A phenylalanine lies among small polar and aliphatic side chains on the strands of holo-[acyl-carrier-protein] synthase from Gammaproteobacteria, the target of this 91-residue minibinder. All structures and effects described here were predicted, and none was measured.

Target sequence: MVLSIGTDIVDVKRIEKIIERRGERFGKRILSPDEMIEWHEKNSSPAFLAKRFAAKEAISKALGTGIGKHVSFQNIIIGNEANGAPKASLKHGADKEMRKFGASKLLLSISDEREYALAFAVLSK

Starting binder: GLIKLYREELKKFEEEILKKIDAAANEDNLEDVKADVFNELQELLLKLLNRIGDDEEYMRELMEFVTDAMRKIVKKIAEKEREEEEEEDES

Predicted complex (target, then binder):
Amino acid sequence: MVLSIGTDIVDVKRIEKIIERRGERFGKRILSPDEMIEWHEKNSSPAFLAKRFAAKEAISKALGTGIGKHVSFQNIIIGNEANGAPKASLKHGADKEMRKFGASKLLLSISDEREYALAFAVLSK
Amino acid sequence: GLIKLYREELKKFEEEILKKIDAAANEDNLEDVKADVFNELQELLLKLLNRIGDDEEYMRELMEFVTDAMRKIVKKIAEKEREEEEEEDES
Repeated sequence: MVLSIGTDIVDVKRIEKIIERRGERFGKRILSPDEMIEWHEKNSSPAFLAKRFAAKEAISKALGTGIGKHVSFQNIIIGNEANGAPKASLKHGADKEMRKFGASKLLLSISDEREYALAFAVLSK
Repeated sequence: GLIKLYREELKKFEEEILKKIDAAANEDNLEDVKADVFNELQELLLKLLNRIGDDEEYMRELMEFVTDAMRKIVKKIAEKEREEEEEEDES
């Protein structure tokens, strides 16, 4: 049973401009240490960062909080399953909020178009 | 089966949304239409996902189809935004 959904769209050019101004500090705000390693392996791609940003925003919206006091970017770690599908691991505040929802599954879809990153999250029992 | 039926419904939705975007670009209200499109898409998705029930594989398939539709819609919006910028620069 679907309990909640969240979506987000991120302009890759805006992410690129922020990276140009702030460098790795912006990436460190969004990405976990392991995700930072992955980002650098992909030549610090603005599209990579935009996809992770969109995914974490979508998940936080599905949790009903957005990114803020209860759920931070660091509470959400994006990776992949063996079949290549995106997967989110929730920690601390995000894990708490998912349990409060009574959700046992979090499904995630991430995509990009040249100028935009797109993410879609589903919380279900 | 069920995915084929939902694919047709999504295709009709996509076509209607693309028409809305074209009309909005002509009326200079693109930001309002973007918000409406997202709300309509979320409502349709929730409806379809609840019909599929707890079958995770079908849920993932539907999410992929919707994400592909979103990609096409966003591409169309970006094209319209570029056209509007070019017209403003020329005038």

Binder helices 2 and 3 covered that phenylalanine, target F120, and the surrounding strands. Each design was made from and compared with the parent sequence, meaning the best so far, and only improvements were carried forward. Residues belong to the binder unless marked as the target's.

## Design 1

Following F38L/M59L/R71W, the binder was predicted to bind less tightly. In the parent sequence, F38 touched target I9, M59 touched target L107, and R71 hydrogen-bonded to target S111. No reliable pose emerged, so the cause remained unclear.

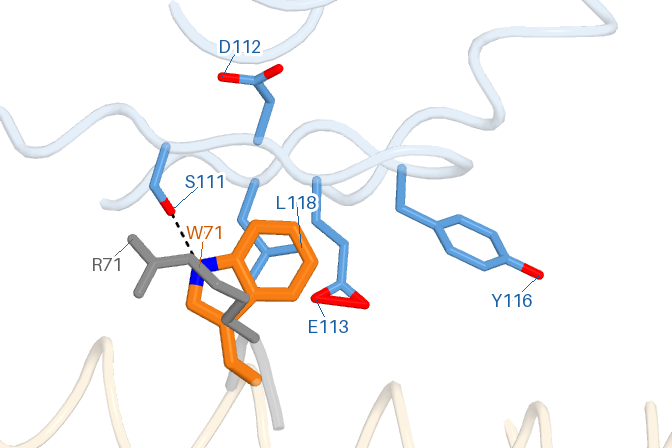
R71W beside target S111 and E113, with the old side chain gray, the new one orange and target residues blue. These views use one predicted model apiece and draw its polar contacts as dashes; the discussion ignores those that don't recur across predictions.

## Design 2

D28P/A78V/E81K appeared to improve predicted binding and was carried forward. On helix 3, V78 rested against target Y116, which alanine had only grazed, while K81 gave up a hydrogen bond to that tyrosine. Loop position 28 had no lasting contact either way. Added nonpolar contact with the ring may have helped, though no replacement was tested alone.

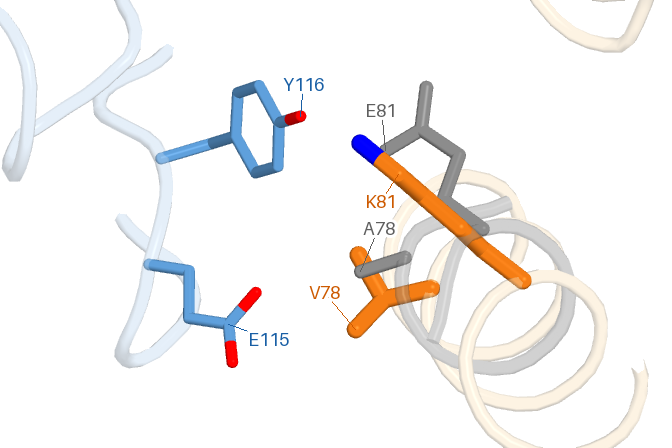
A78V/E81K beside target E115 and Y116.

## Design 3

The computed outcome of M63W was a greatly destabilized complex. From helix 3, methionine had reached target L107, L108, S109, F120 and V122. Tryptophan gave no dependable pose, perhaps because its rigid rings could not fit where a flexible chain had.

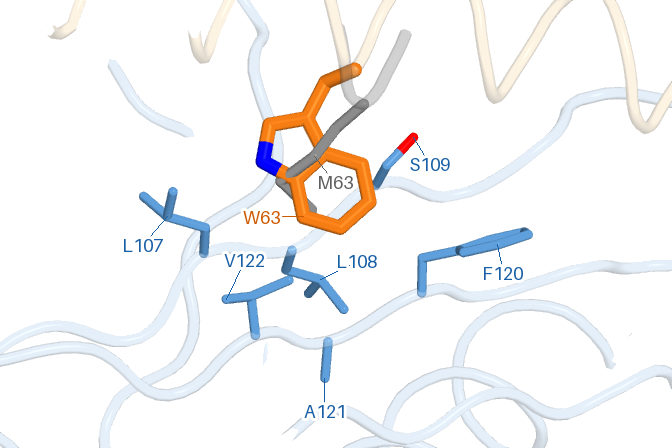
M63W among target L107, F120 and V122.

## Design 4

With L45M/D54H/R71N, weaker binding was expected. M45 still met target F120, but H54 lost the loop's hydrogen bond to the backbone of target M1, and the shorter N71 lost one to the backbone of target D112. Either loss could have contributed.

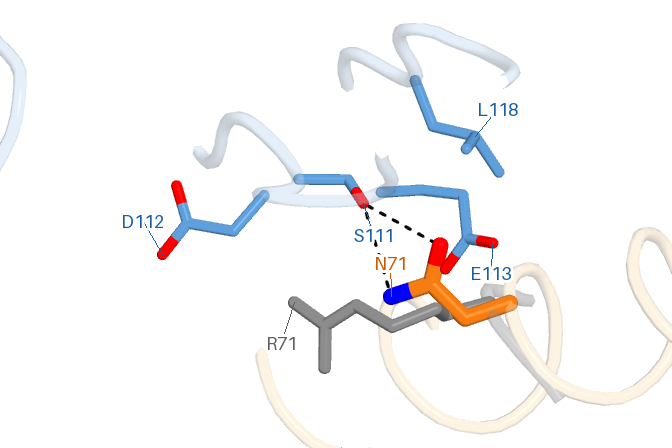
R71N near target D112 and E113.

## Design 5

F38L/L46M/M63I appeared to impair modelled binding. On helix 2, L38 brushed target T7 and M46 gained packing against target V2 and I5. The branched I63 kept most of methionine's partners but lost target L108. These mixed changes did not clearly explain the result.

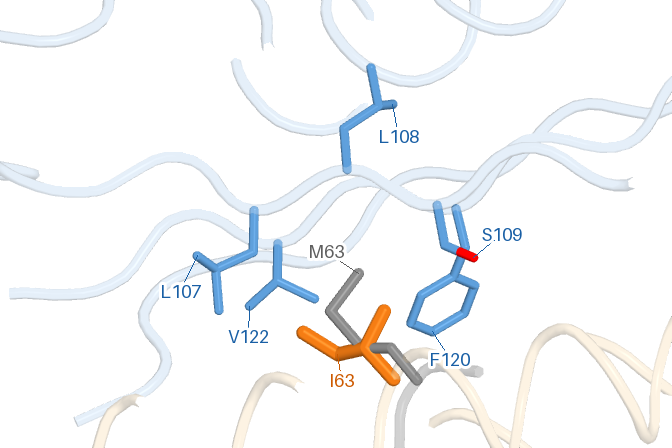
M63I near target L107, L108 and F120.

## Design 6

L45F/M63Q/K75L destabilized the predicted complex. F45 extended its reach to target I5 and V122, Q63 hydrogen-bonded to the backbone of target L107 and F120, and L75 stayed against target E113. M70 lost target L118. Placing a polar amide among nonpolar side chains may have cost more than the new contacts repaid.

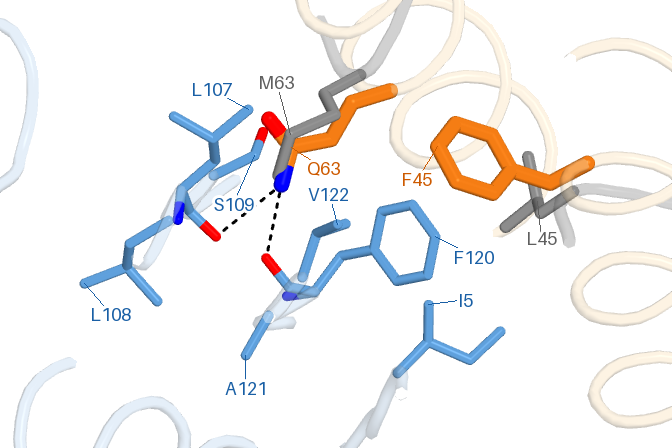
L45F/M63Q with target I5, L107, F120 and V122.

## Design 7

After E56A/V74L/K75R, the binder was expected to bind far less tightly. Along helix 3, E56 had met target L107, V74 target I9 and Y116, and K75 target E113. Leucine may have crowded the valine's site, but the pose was too uncertain to tell.

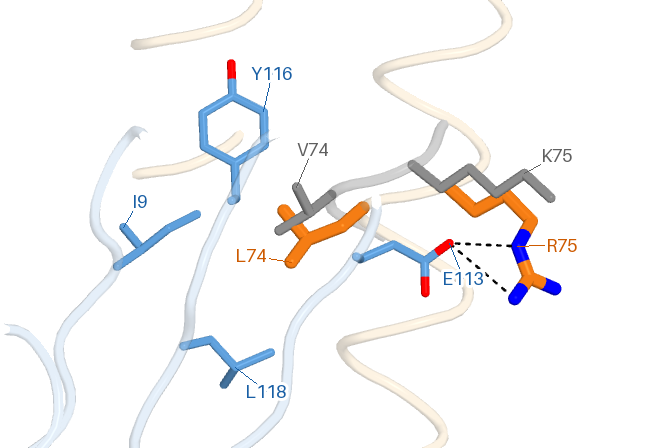
V74L/K75R near target I9, E113 and Y116.

## Design 8

L45Q/E56F/T67F appeared to impair predicted binding severely, leaving no trustworthy pose. The replacements removed a leucine from target F120, a glutamate from target L107, and a threonine that had hydrogen-bonded to target S109. Polarity facing the ring and bulk facing the serine were both plausible causes.

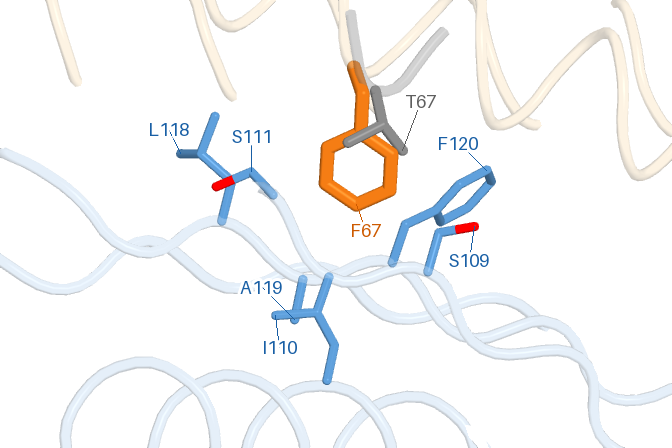
T67F beside target S109, S111 and F120.

## Design 9

For E56Y, the computed outcome was a less stable complex. Tyrosine left target L107 to lie against target K105 and hydrogen-bond to the backbone of target K125, while M63 lost target S109. A negative charge may suit this lysine-bearing edge better.

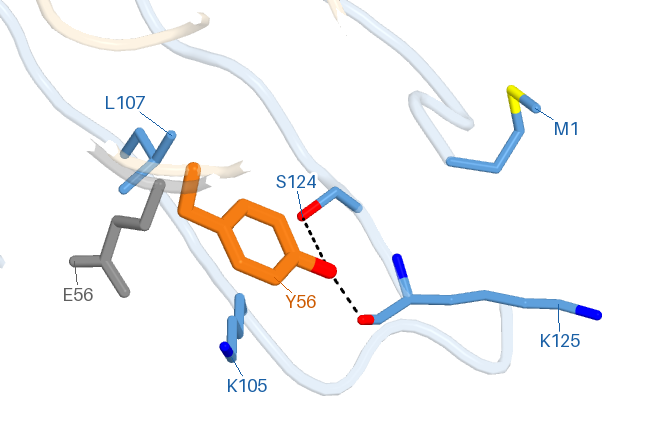
E56Y with target K105, L107 and K125.

## Design 10

Following R82E, tighter binding was predicted, and the replacement entered the parent sequence. Arginine, late in helix 3, had lacked a stable partner, whereas glutamate formed a salt bridge with target loop residue R114. Complementary charge probably explained the gain, which came although M63 lost target S109.

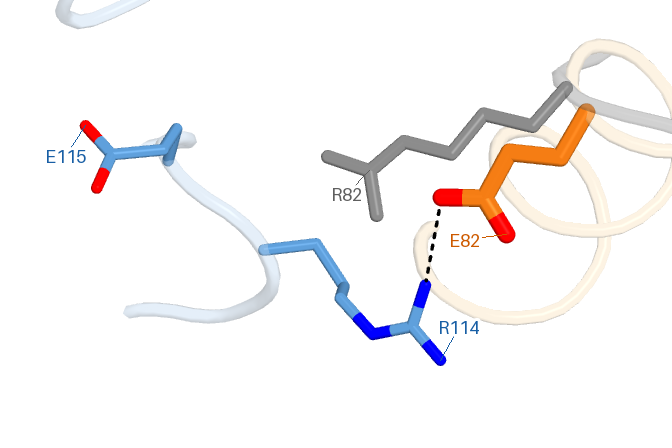
R82E near target R114 and E115.

## Design 11

E31L appeared to weaken binding in the model. On helix 2, glutamate had made no persistent contact. Leucine reached target Y116, but neighbouring L30 lost that ring, suggesting that one contact was merely traded for another.

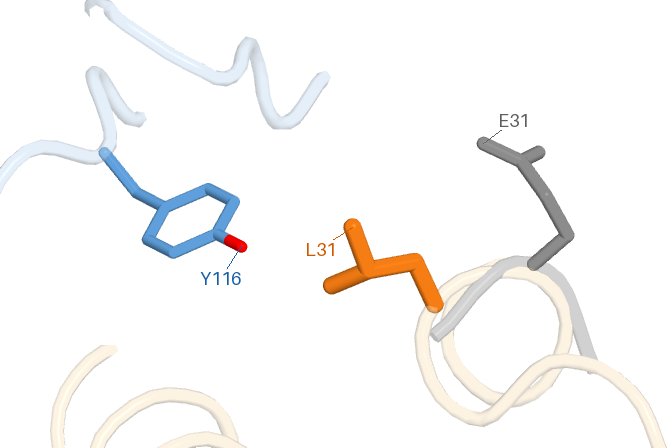
E31L beside target Y116.

## Design 12

V74Y strongly destabilized the modelled complex. Tyrosine kept target I9 and Y116 but lost target E113. L30 also left target Y116, and K34 lost its salt bridge to target D8 and its hydrogen bond to the backbone of target I9. The large ring probably displaced the adjacent part of helix 2.

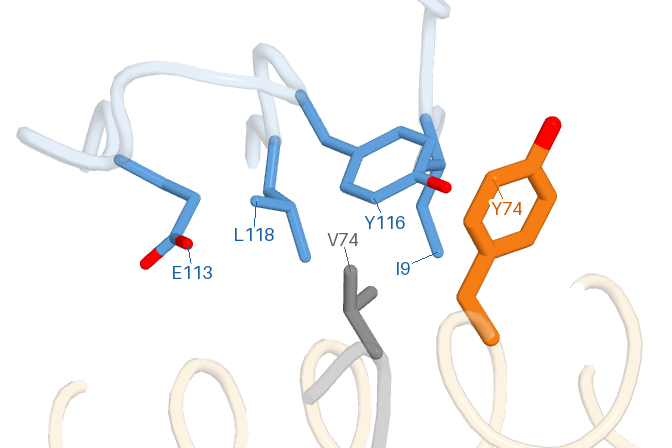
V74Y among target I9, E113 and Y116.

## Design 13

With M63T, the binder was predicted to hold less tightly. Threonine retained target F120 but not target L107, L108 or V122, and E56 also lost target L107. A short, partly polar side chain seemed to cover this patch poorly with the rest of the binder unchanged.

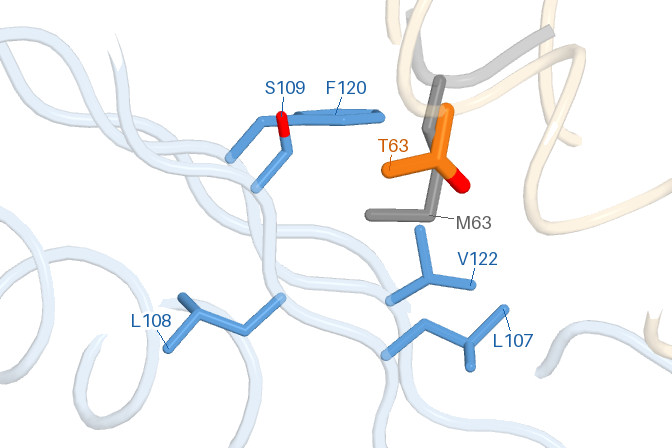
M63T near target L107, F120 and V122.

## Design 14

K34M/N50Q/R60Q appeared to improve computed binding and was retained. M34 gave up lysine's polar bonds to target D8 and I9 and lay against target I9 and Y116, a pair suited to a nonpolar chain. Q50 lost a hydrogen bond to the backbone of target V2, and Q60 lost both target L107 and a salt bridge to target E81. Elsewhere, Q42 gained a hydrogen bond to target T7, and E31 neared the like-charged target D11. No single replacement could be credited.

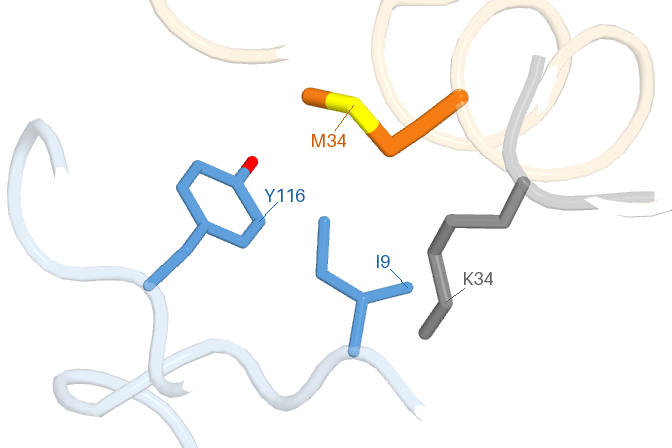
K34M beside target I9 and Y116, with the old binder laid onto the new pose.

## Design 15

The predicted outcome of V66Y/R71L/E82I was a much less stable complex, with no reliable pose. V66 had touched target F120, R71 had lain along target S111, E113 and L118, and E82 had paired with target R114. Central crowding and the loss of charged side chains may both have mattered.

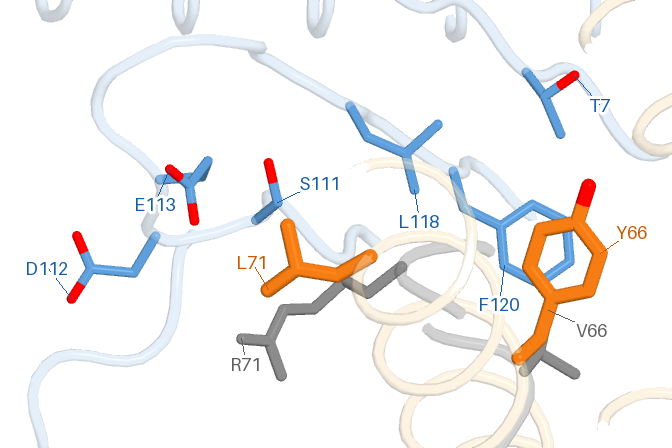
V66Y/R71L with target E113, L118 and F120.

## Design 16

After F38M, looser binding was expected. Methionine kept target I9 and added target T7, but Q42 stopped packing against that threonine, L49 left target F120, and E56 lost its salt bridge to target K105. Other contacts formed, so the cause was uncertain.

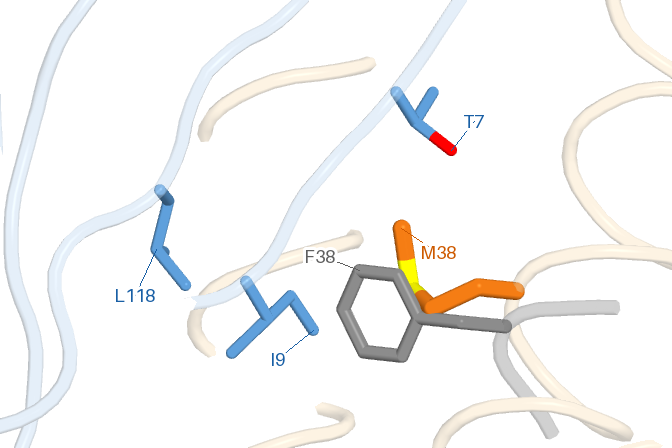
F38M near target T7 and I9.

## Design 17

F38M/M63V/V66A appeared to improve modelled binding and joined the parent sequence. V63 touched only target L107, and A66 scarcely reached target F120. Meanwhile, M38 and L41 settled onto that ring, and E64 hydrogen-bonded to target S109. Since F38M alone had been unfavorable, as had shortening M63 to threonine, the smaller helix 3 residues may together have made room for helix 2.

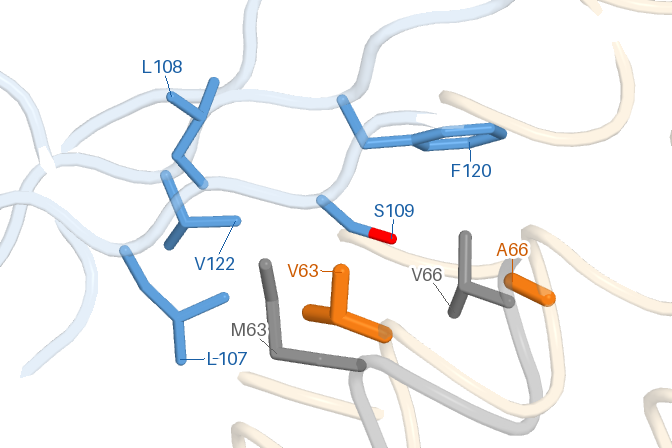
M63V/V66A beside target L107, S109 and F120.

## Design 18

L41I/L49M/D54E greatly destabilized the computed complex. I41 kept target F120, but M49 lost target I5, and the longer E54 lost the hydrogen bond to the backbone of target M1. E79 also stopped packing against target R114. Because the replacements were chemically conservative, shape and reach near the target's N-terminus may have been important.

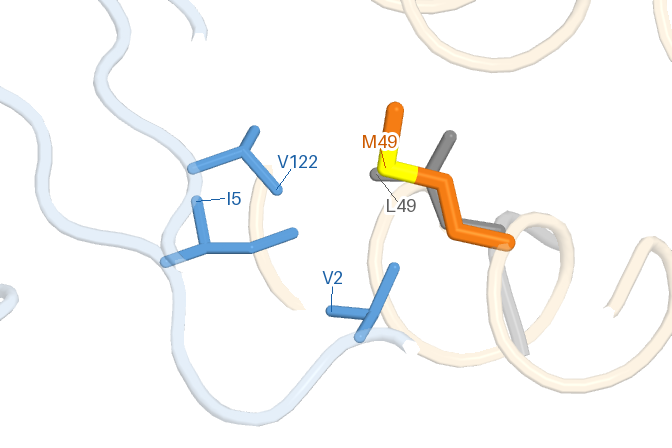
L49M among target V2, I5 and V122.

## Design 19

Following L49V/Q60V/E79W, far weaker binding was predicted. The shorter V49 lost target I5 and V122, V60 left target L107, and W79 forfeited a salt bridge to target R114. M38 and L41 also came off target F120 as V63 and A66 moved onto it, suggesting that helix 2 had shifted away.

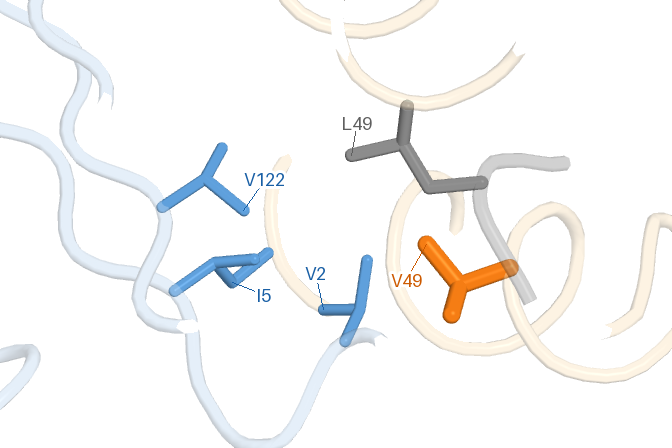
L49V with target V2, I5 and V122.

## What the predictions favored

The best binder was design 17, predicted to bind far better than the start. It carried D28P/K34M/F38M/N50Q/R60Q/M63V/V66A/A78V/E81K/R82E.

Final binder: GLIKLYREELKKFEEEILKKIDAAANEPNLEDVMADVMNELQELLLKLLQRIGDDEEYMQELVEFATDAMRKIVKKIVEKKEEEEEEEDES

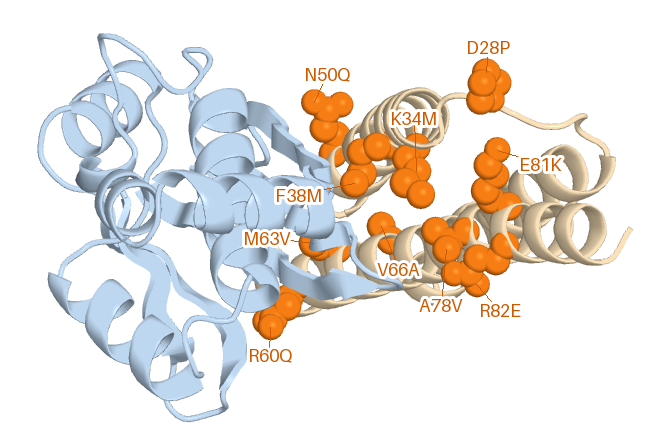
The final complex, with the target pale blue, the binder pale orange and side chains that differ from the start as orange spheres.

The predictions favored a nonpolar centre, with M38, L41, L45 and M70 around target F120, L49 against target V2, I5 and V122, and M34, V74 and V78 around target Y116. Position 63 suited methionine, or valine when accompanied by M38 and A66.

They also favored matched polar partners: Q42 for target T7, E64 and T67 for target S109, and D54 for the backbone of target M1. At the edges, E56 paired with target K105, R71 with target E113, and E79 and E82 with target R114.

The clearest things to avoid were large aromatics at positions 63 and 74. Designs that replaced L49 or removed those edge charges also fared worse in the predictions, although most carried other replacements too.